# A nanobody against a nuclear transport factor 2 family protein

Let's begin with the surface our nanobody covers on its target, a nuclear transport factor 2 family protein. It takes in one face of a helix, a neighbouring strand, and loops bearing both aromatic and charged side chains. All the structures and binding effects we'll see are computed, not measured.

Here is the target: MIDTQEGFHKYLHDFNSGNFYDFVPKYYAEDAIFEKTGYTIHGAQNLADHFSQVLSAVVKEEITLIHYIKKDNLVAVELQIELIAIKDGFYIKDRKKGEKEIFYDTGFYNIENNKIVHARVYRRFTDRDTIDLAKMYGKE

And here is the starting nanobody: QVQLVESGGGLVQPGRSLRLSCAASGYFFQFNRFAWYRQAPGKQRELVASINPLGDTEYADSVKGRFTISRDNGKNTVYLQMNSLKPEDTAVYYCNVDALDYWGQGTQVTVSS

Here is the predicted structure of the unmutated complex.
């Protein structure tokens, strides 16, 4: 699935549609591990809950593929994330509706049996205040 | 499934204290802002206090200095310490996950002589 560039574009299209309880089982193994700054998510159910109840509750993200590299069962990507707050709320920091921010992520995805079993995401922030707050986000 | 269960309400005399608890279930606790709202009969629901994942708090002017919101991520619980209670604090108090519009069932606080 995501082991081709065309497959990764479809992955992003499906992610941008926002139906995470269908999206996550389609692409992720049941016991997949998702690592990000400050926290690790264990299992597809928790990942779907995170996307639905933490991310999309406050913000909408539009993700664009910048670079795609594949070697064997490892996919590496560079992504642009355009984020807009769709309501007042907390995501990484307190946000007001309409607030925008751009991130650039690097992602490494390990694939087994046509599913993501391990994802590691590294985020470059473009806002200094967000950088300081992101170190606290998701701790404990 | 996300569940919020409030407890700690009751009938107390003016000047006394109560501590409300909101036990949360589900994955989302450590990543979300929580709030306490209250609603008196015939009135609109109003924000009392909120706390974000970083520990930053906000209070309605009518409760500043008397009420303290806190959270314990280890217990997935949000608290509201209510000191120096007044009759106008009488209401049903609701715990809320702001971004998700999830509400508990409420706990009654009655402040009366």
């Amino acid at each position: 699935m995501i082991d081709t560039q065309e497959g990764f574009h479809k992955y992003l299209h499906d992610f941008n549609s926002g139906n995470f309880y269908d999206f996550v089982p389609k692409y992720y193994a049941e016991d997949a591990i998702f690592e990000k700054t400050g926290y690790t998510i264990h299992g597809a159910q928790n990942l779907a809950d995170h996307f639905s109840q933490v991310l999309s509750a406050v913000v909408k993200e539009e993700i664009t593929l910048i670079h795609y590299i594949k070697k064997d069962n490892l996919v590496a990507v560079e992504l642009q994330i355009e984020l807009i707050a769709i309501k007042d709320g907390f995501y990484i920091k307190d946000r007001k509706k309409g607030e925008k921010e751009i991130f650039y992520d690097t992602g490494f995805y390990n694939i087994e049996n046509n599913k993501i079993v391990h994802a590691r995401v590294y985020r470059r922030f473009t806002d200094r205040d967000t950088i300081d707050l992101a170190k606290m986000y998701g701790k404990e | 499934q996300v569940q919020l269960v409030e407890s700690g309400g009751g009938l107390v005399q003016p000047g006394r204290s109560l501590r409300l608890s909101c036990a949360a279930s589900g994955y989302f606790f450590q990543f979300n802002r929580f709030a306490w709202y209250r609603q008196a009969p015939g009135k609109q629901r109003e924000l009392v206090a909120s706390i974000n994942p970083l520990g930053d708090t906000e209070y309605a002017d009518s409760v500043k200095g008397r009420f303290t919101i806190s959270r314990d991520n280890g217990k997935n619980t949000v608290y509201l310490q209510m000191n120096s209670l007044k009759p106008e604090d009488t209401a049903v108090y609701y715990c809320n996950v702001d971004a998700l519009d999830y509400w508990g069932q409420g706990t009654q606080v009655t402040v009366s002589s």

Numbering runs sequentially along each chain, without an antibody scheme. Every substitution is in the nanobody, and each trial is compared with the parent, our best design so far.

## Trial 1: p.Phe28Leu

We start in CDR1, where Phe28 only grazes the target's Gln53. The substitution p.Phe28Leu has essentially no effect on predicted binding. Leucine settles against the target's Asp49, Gln53 and Val54, yet the extra contact brings no clear advantage, so we keep the parent.

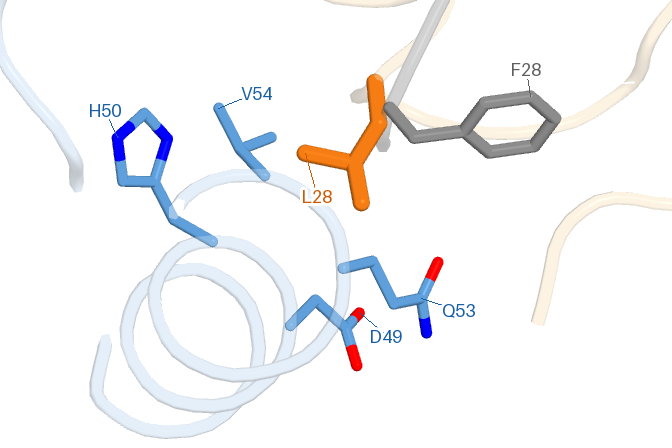
Here is p.Phe28Leu beside target Asp49, His50, Gln53 and Val54, with the old side chain gray, the new one orange and the target's residues blue. In every panel, a dashed line is a polar contact in that particular model; some don't hold up in repeat predictions, and the text doesn't count them.

## Trial 2: p.Phe28Ile + p.Glu58Lys

Now Phe28 becomes isoleucine, while CDR2's Glu58, which has no lasting target contact, becomes lysine. This variant shows a gain in predicted affinity and becomes the parent. Ile28 rests on the target's Gln53 and Val54, and Lys58 brushes its Asp94. The nanobody's Arg33 also reaches target Gly89, and its Asp56 no longer crowds Asp94. Better fit or friendlier charge could be responsible; we can't separate them.

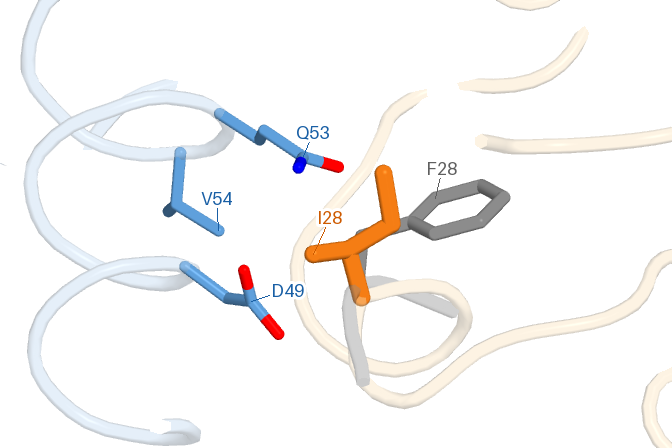
We see p.Phe28Ile with target Asp49, Gln53 and Val54.

## Trial 3: p.Asn52Arg + p.Ala99Gln

Asn52, in CDR2, lies against the target's Phe90 and hydrogen-bonds to its Asp94. Ala99, in CDR3, makes a backbone hydrogen bond to target Lys87. With both replaced, predicted binding is greatly reduced. No reliable pose emerges; either longer side chain might be too bulky.

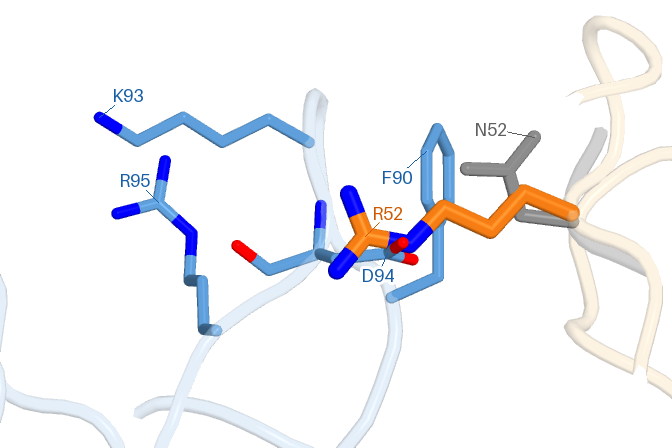
The variant is laid onto the parent's pose, showing p.Asn52Arg near target Phe90, Lys93, Asp94 and Arg95.

## Trial 4: p.Phe31Leu + p.Asn52Lys

Phe31, in CDR1, nestles among the target's Tyr39, His50 and Val54, and Asn52 is our link to its Phe90 and Asp94. The predicted outcome of changing both is a large loss. The nanobody's placement becomes uncertain, perhaps because two contact patches are disturbed at once.

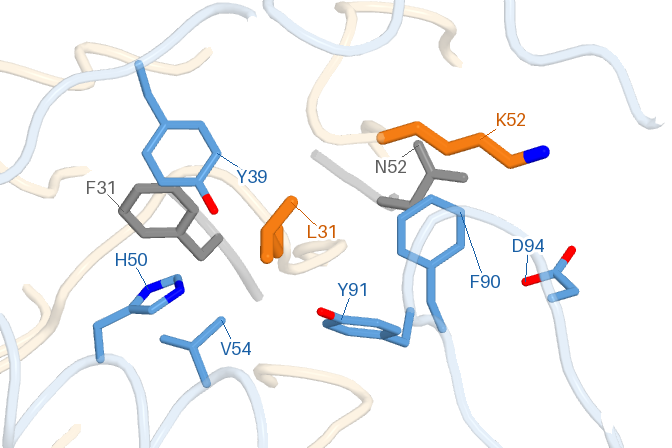
Here are p.Phe31Leu + p.Asn52Lys with target Tyr39, His50, Val54, Phe90, Tyr91 and Asp94.

## Trial 5: p.Gln30Met + p.Pro53Gly

CDR1's Gln30 has no consistent partner on the target, whereas CDR2's Pro53 leans on target Phe90. This pair sharply weakens predicted binding, leaving no trustworthy pose. Glycine may loosen the loop and give up proline's contact, though methionine could share the blame.

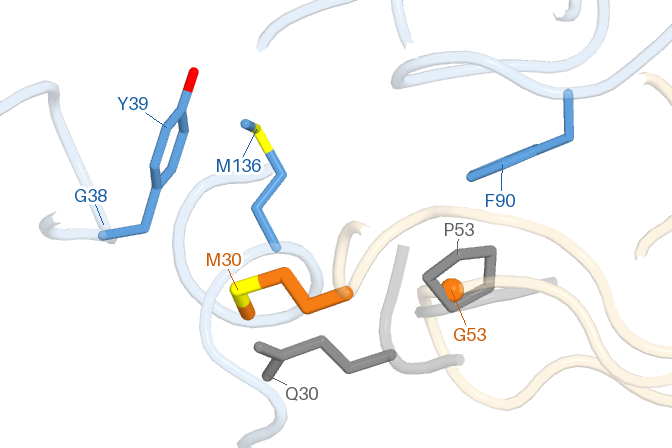
We see p.Gln30Met + p.Pro53Gly with target Gly38, Tyr39, Phe90 and Met136.

## Trial 6: p.Tyr27Glu

Tyr27, in CDR1, lies along the target's Asn46 and His50, hydrogen-bonding to the histidine. Variant p.Tyr27Glu shows a loss in computed affinity. Glutamate merely skims the target's Ile41, Asn46, His50 and Val54, and our Ile28 comes off Val54. The broad ring probably helps seat this loop.

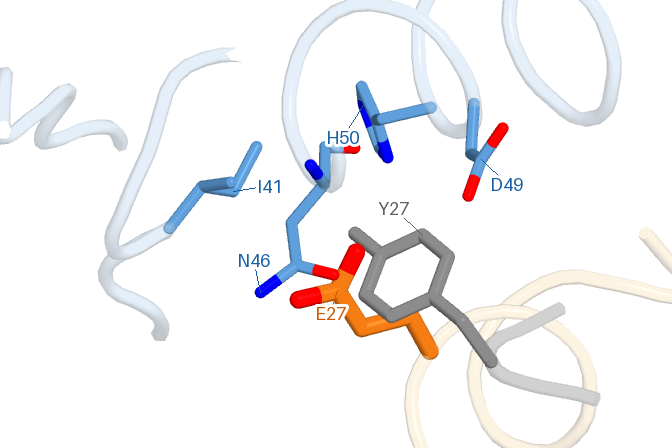
Here is p.Tyr27Glu among target Ile41, Asn46, Asp49 and His50.

## Trial 7: p.Phe31Leu

Now we change Phe31 alone, in its niche of target Tyr39, His50 and Val54. With p.Phe31Leu applied, binding is expected to be reduced. Leucine keeps Tyr39 and Val54 but misses His50, and our Ile28 loses its hold on the helix. Leucine seems not to fill the niche. The drop is milder than in trial 4, suggesting that Lys52 added to the damage there.

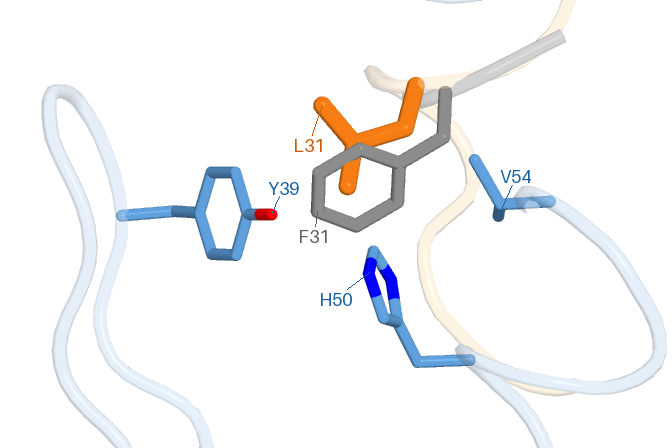
We see p.Phe31Leu facing target Tyr39, His50 and Val54.

## Trial 8: p.Arg33Phe

Arg33, in CDR1, sits against the target's Gly89 and forms a salt bridge with its Asp94. The computed result of p.Arg33Phe is a steep loss of engagement. No dependable pose is found, plausibly because a neutral ring cannot replace that charge pairing.

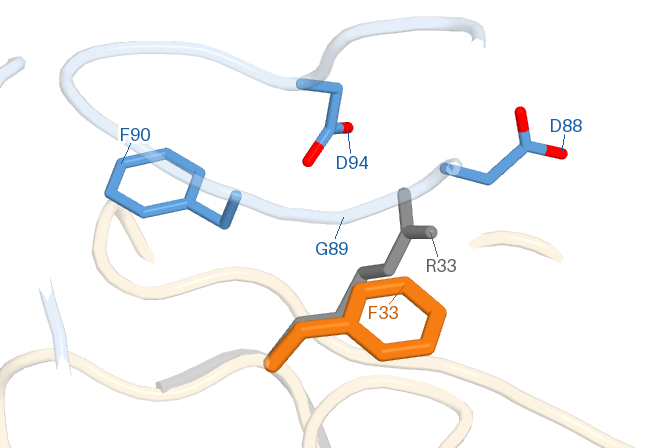
The p.Arg33Phe variant is laid onto the parent's pose, beside target Asp88, Gly89, Phe90 and Asp94.

## Trial 9: p.Asn32Tyr

Next door, Asn32 makes only glancing contact with the target's Gln53 and Val54. The substitution p.Asn32Tyr weakens predicted binding. Tyrosine hydrogen-bonds to the backbone of Gln53, but our CDR3 residue Leu100 loses its contact with that glutamine. The ring may be displacing a useful neighbour.

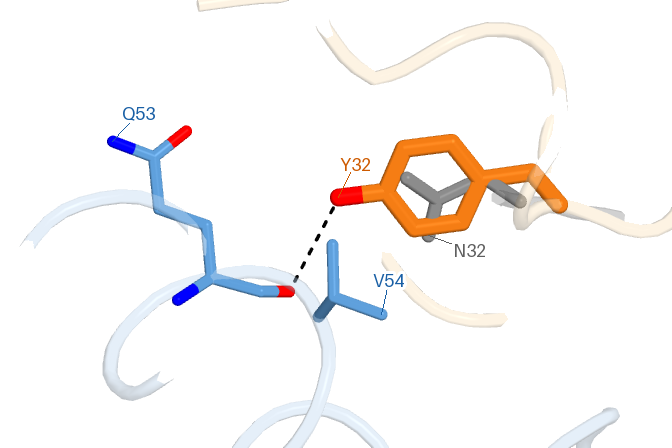
Here is p.Asn32Tyr next to target Gln53 and Val54.

## Trial 10: p.Tyr27Val + p.Arg33Lys

We return to Tyr27, on the target's Asn46 and His50, and Arg33, on its Gly89 and Asp94. This variant loses predicted affinity. Lys33 keeps the salt bridge and meets target Phe90, while Val27 just brushes target Gln53. The loop rearranges, with our Gly26 and Ile28 making backbone hydrogen bonds to Gln53. Losing the ring may be the cost, but neither change is tested alone.

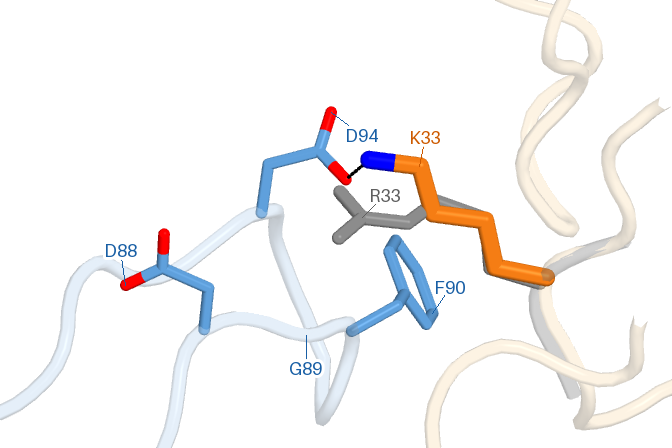
We see p.Arg33Lys with target Asp88, Gly89, Phe90 and Asp94.

## Trial 11: p.Tyr102Ala

Tyr102, in CDR3, makes no sustained contact with the target. With p.Tyr102Ala applied, predicted binding is enhanced, and we have a new parent. Alanine also stays clear of the target, although our Arg33 now presses against target Asp94 as well as pairing with it. The contacts don't really explain this gain.

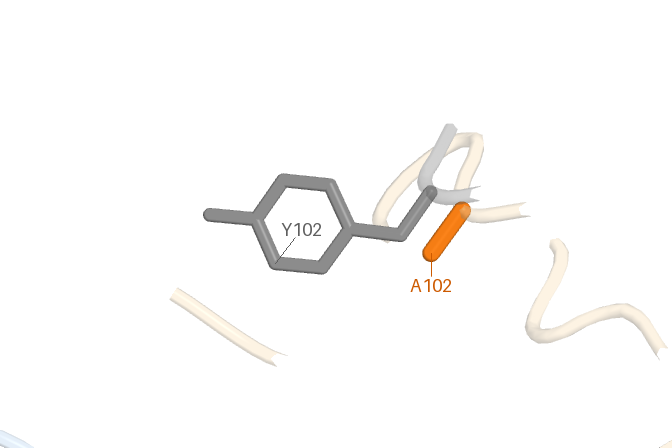
Here is p.Tyr102Ala, with no target residue close enough to draw.

## Trial 12: p.Tyr27Asp

In this parent, Tyr27 still rests on the target's Asn46 and hydrogen-bonds to its His50. The modelled outcome of p.Tyr27Asp is a loss. Aspartate scarcely reaches Asn46, and our Arg33 loosens against target Gly89 and Asp94. As with glutamate and valine, the missing ring is a likely cause.

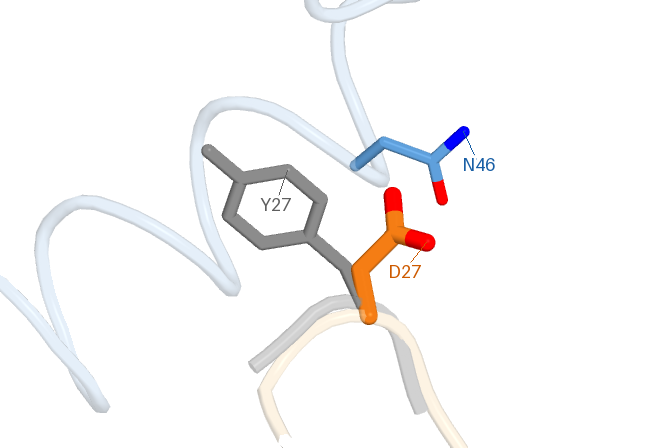
With the parent laid onto the new pose, we see p.Tyr27Asp near target Asn46.

## Trial 13: p.Asn32Leu

Back to Asn32, which now touches only the target's Gln53, and lightly. The substitution p.Asn32Leu greatly improves predicted binding, so we carry it forward. Leucine itself only grazes target Gln53 and Val54, while our Ile28 gains contact with target Asp49. Perhaps a medium-sized nonpolar side chain supports the loop without tyrosine's crowding, but the contacts hardly account for so large an effect.

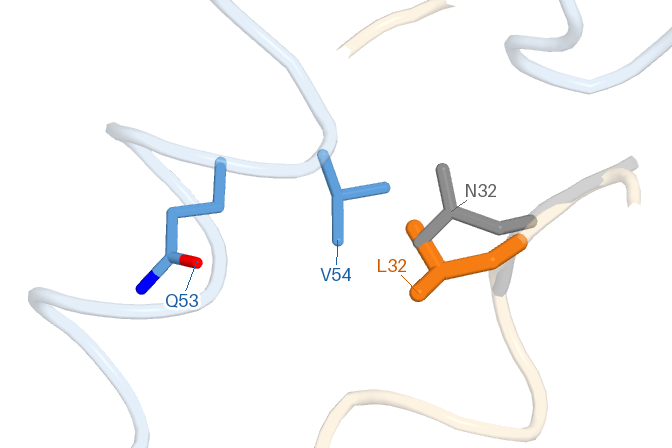
Here is p.Asn32Leu beside target Gln53 and Val54.

## Trial 14: p.Phe31Ala

Phe31 still spans the target's Tyr39, His50 and Val54. Variant p.Phe31Ala shows a large loss in predicted affinity. Alanine stays against Tyr39 and Val54 but, like leucine, misses His50. A methyl group presumably leaves much of the niche empty.

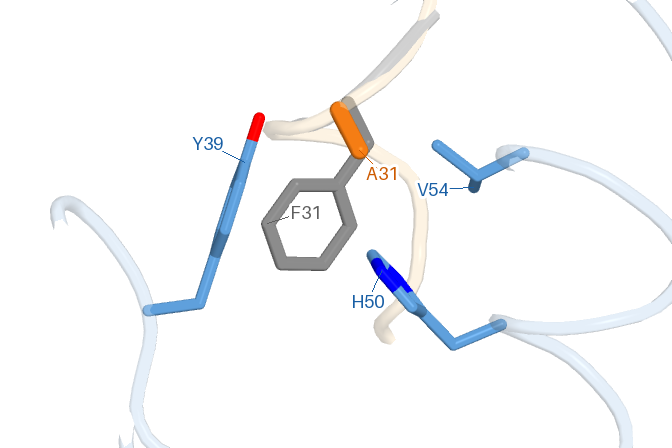
We see p.Phe31Ala with target Tyr39, His50 and Val54.

## Trial 15: p.Phe31Ser

Now serine replaces that same ring between target Tyr39, His50 and Val54. Computed binding is greatly reduced. Only the Val54 contact survives. Taken with leucine and alanine, this suggests that the niche favors a large, flat, nonpolar side chain.

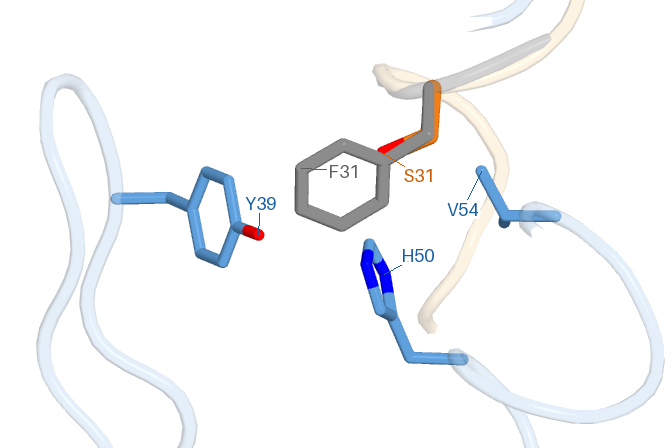
Here is p.Phe31Ser facing target Tyr39, His50 and Val54.

## Trial 16: p.Arg33Ser + p.Asn52Trp

Arg33 and Asn52 both engage the target's Asp94, by salt bridge and hydrogen bond respectively, and flank its Gly89 and Phe90. The predicted outcome of this pair is a large loss. Trp52 preserves asparagine's contacts, but Ser33 only skims Phe90, and our Leu54 leaves that ring. The missing salt bridge is a plausible cause, though tryptophan's bulk may contribute.

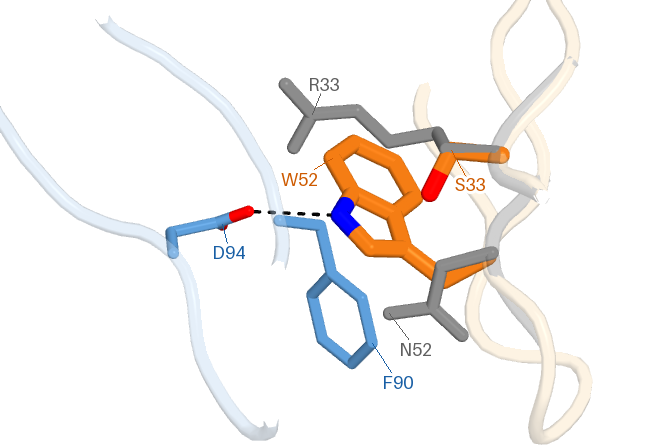
With the parent laid onto the new pose, we see p.Arg33Ser + p.Asn52Trp beside target Phe90 and Asp94.

## What this target wants

Our best design comes from trial 13 and carries p.Phe28Ile + p.Asn32Leu + p.Glu58Lys + p.Tyr102Ala. It is predicted to bind far better than the start, with a confidently modelled interface.

Here is its sequence: QVQLVESGGGLVQPGRSLRLSCAASGYIFQFLRFAWYRQAPGKQRELVASINPLGDTKYADSVKGRFTISRDNGKNTVYLQMNSLKPEDTAVYYCNVDALDAWGQGTQVTVSS

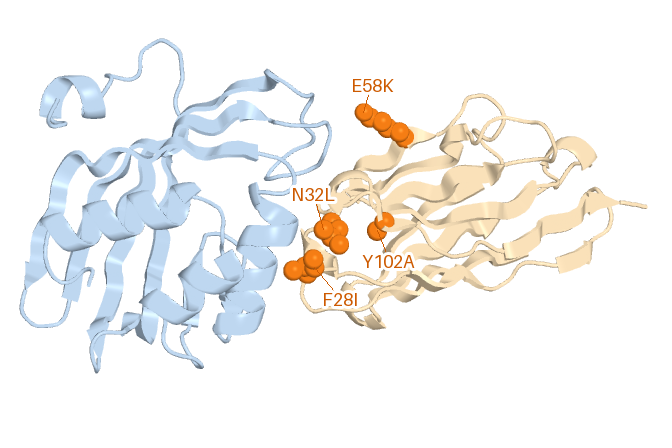
The whole final complex shows the target in pale blue, the nanobody in pale orange and the substituted side chains as orange spheres.

Along the target's helix and strand, the predictions favor aromatic rings supported by aliphatic neighbours. The nanobody's Phe31 fills the niche of Tyr39, His50 and Val54. Its Tyr27, in the final model, lies on Ile41 and Asn46 and hydrogen-bonds to the Thr40 backbone. Ile28 covers Asp49, Gln53 and Val54, Leu100 rests on Gln53, and leucine is the favored residue at 32.

At the target's loops, the predictions favor a positive partner for Asp94, supplied by Arg33, with compact Asn52 adding a hydrogen bond. Pro53 and Leu54 cover the target's Phe90, and Ala99's backbone holds its Lys87. Our Asp56 remains near the like-charged Asp94, an untested place to improve.

Finally, the predictions argue against shrinking 31, putting acids at 27, placing tyrosine at 32 or removing the charge at 33. Larger residues at 52 and glycine at 53 look risky too, though we see them only alongside other substitutions.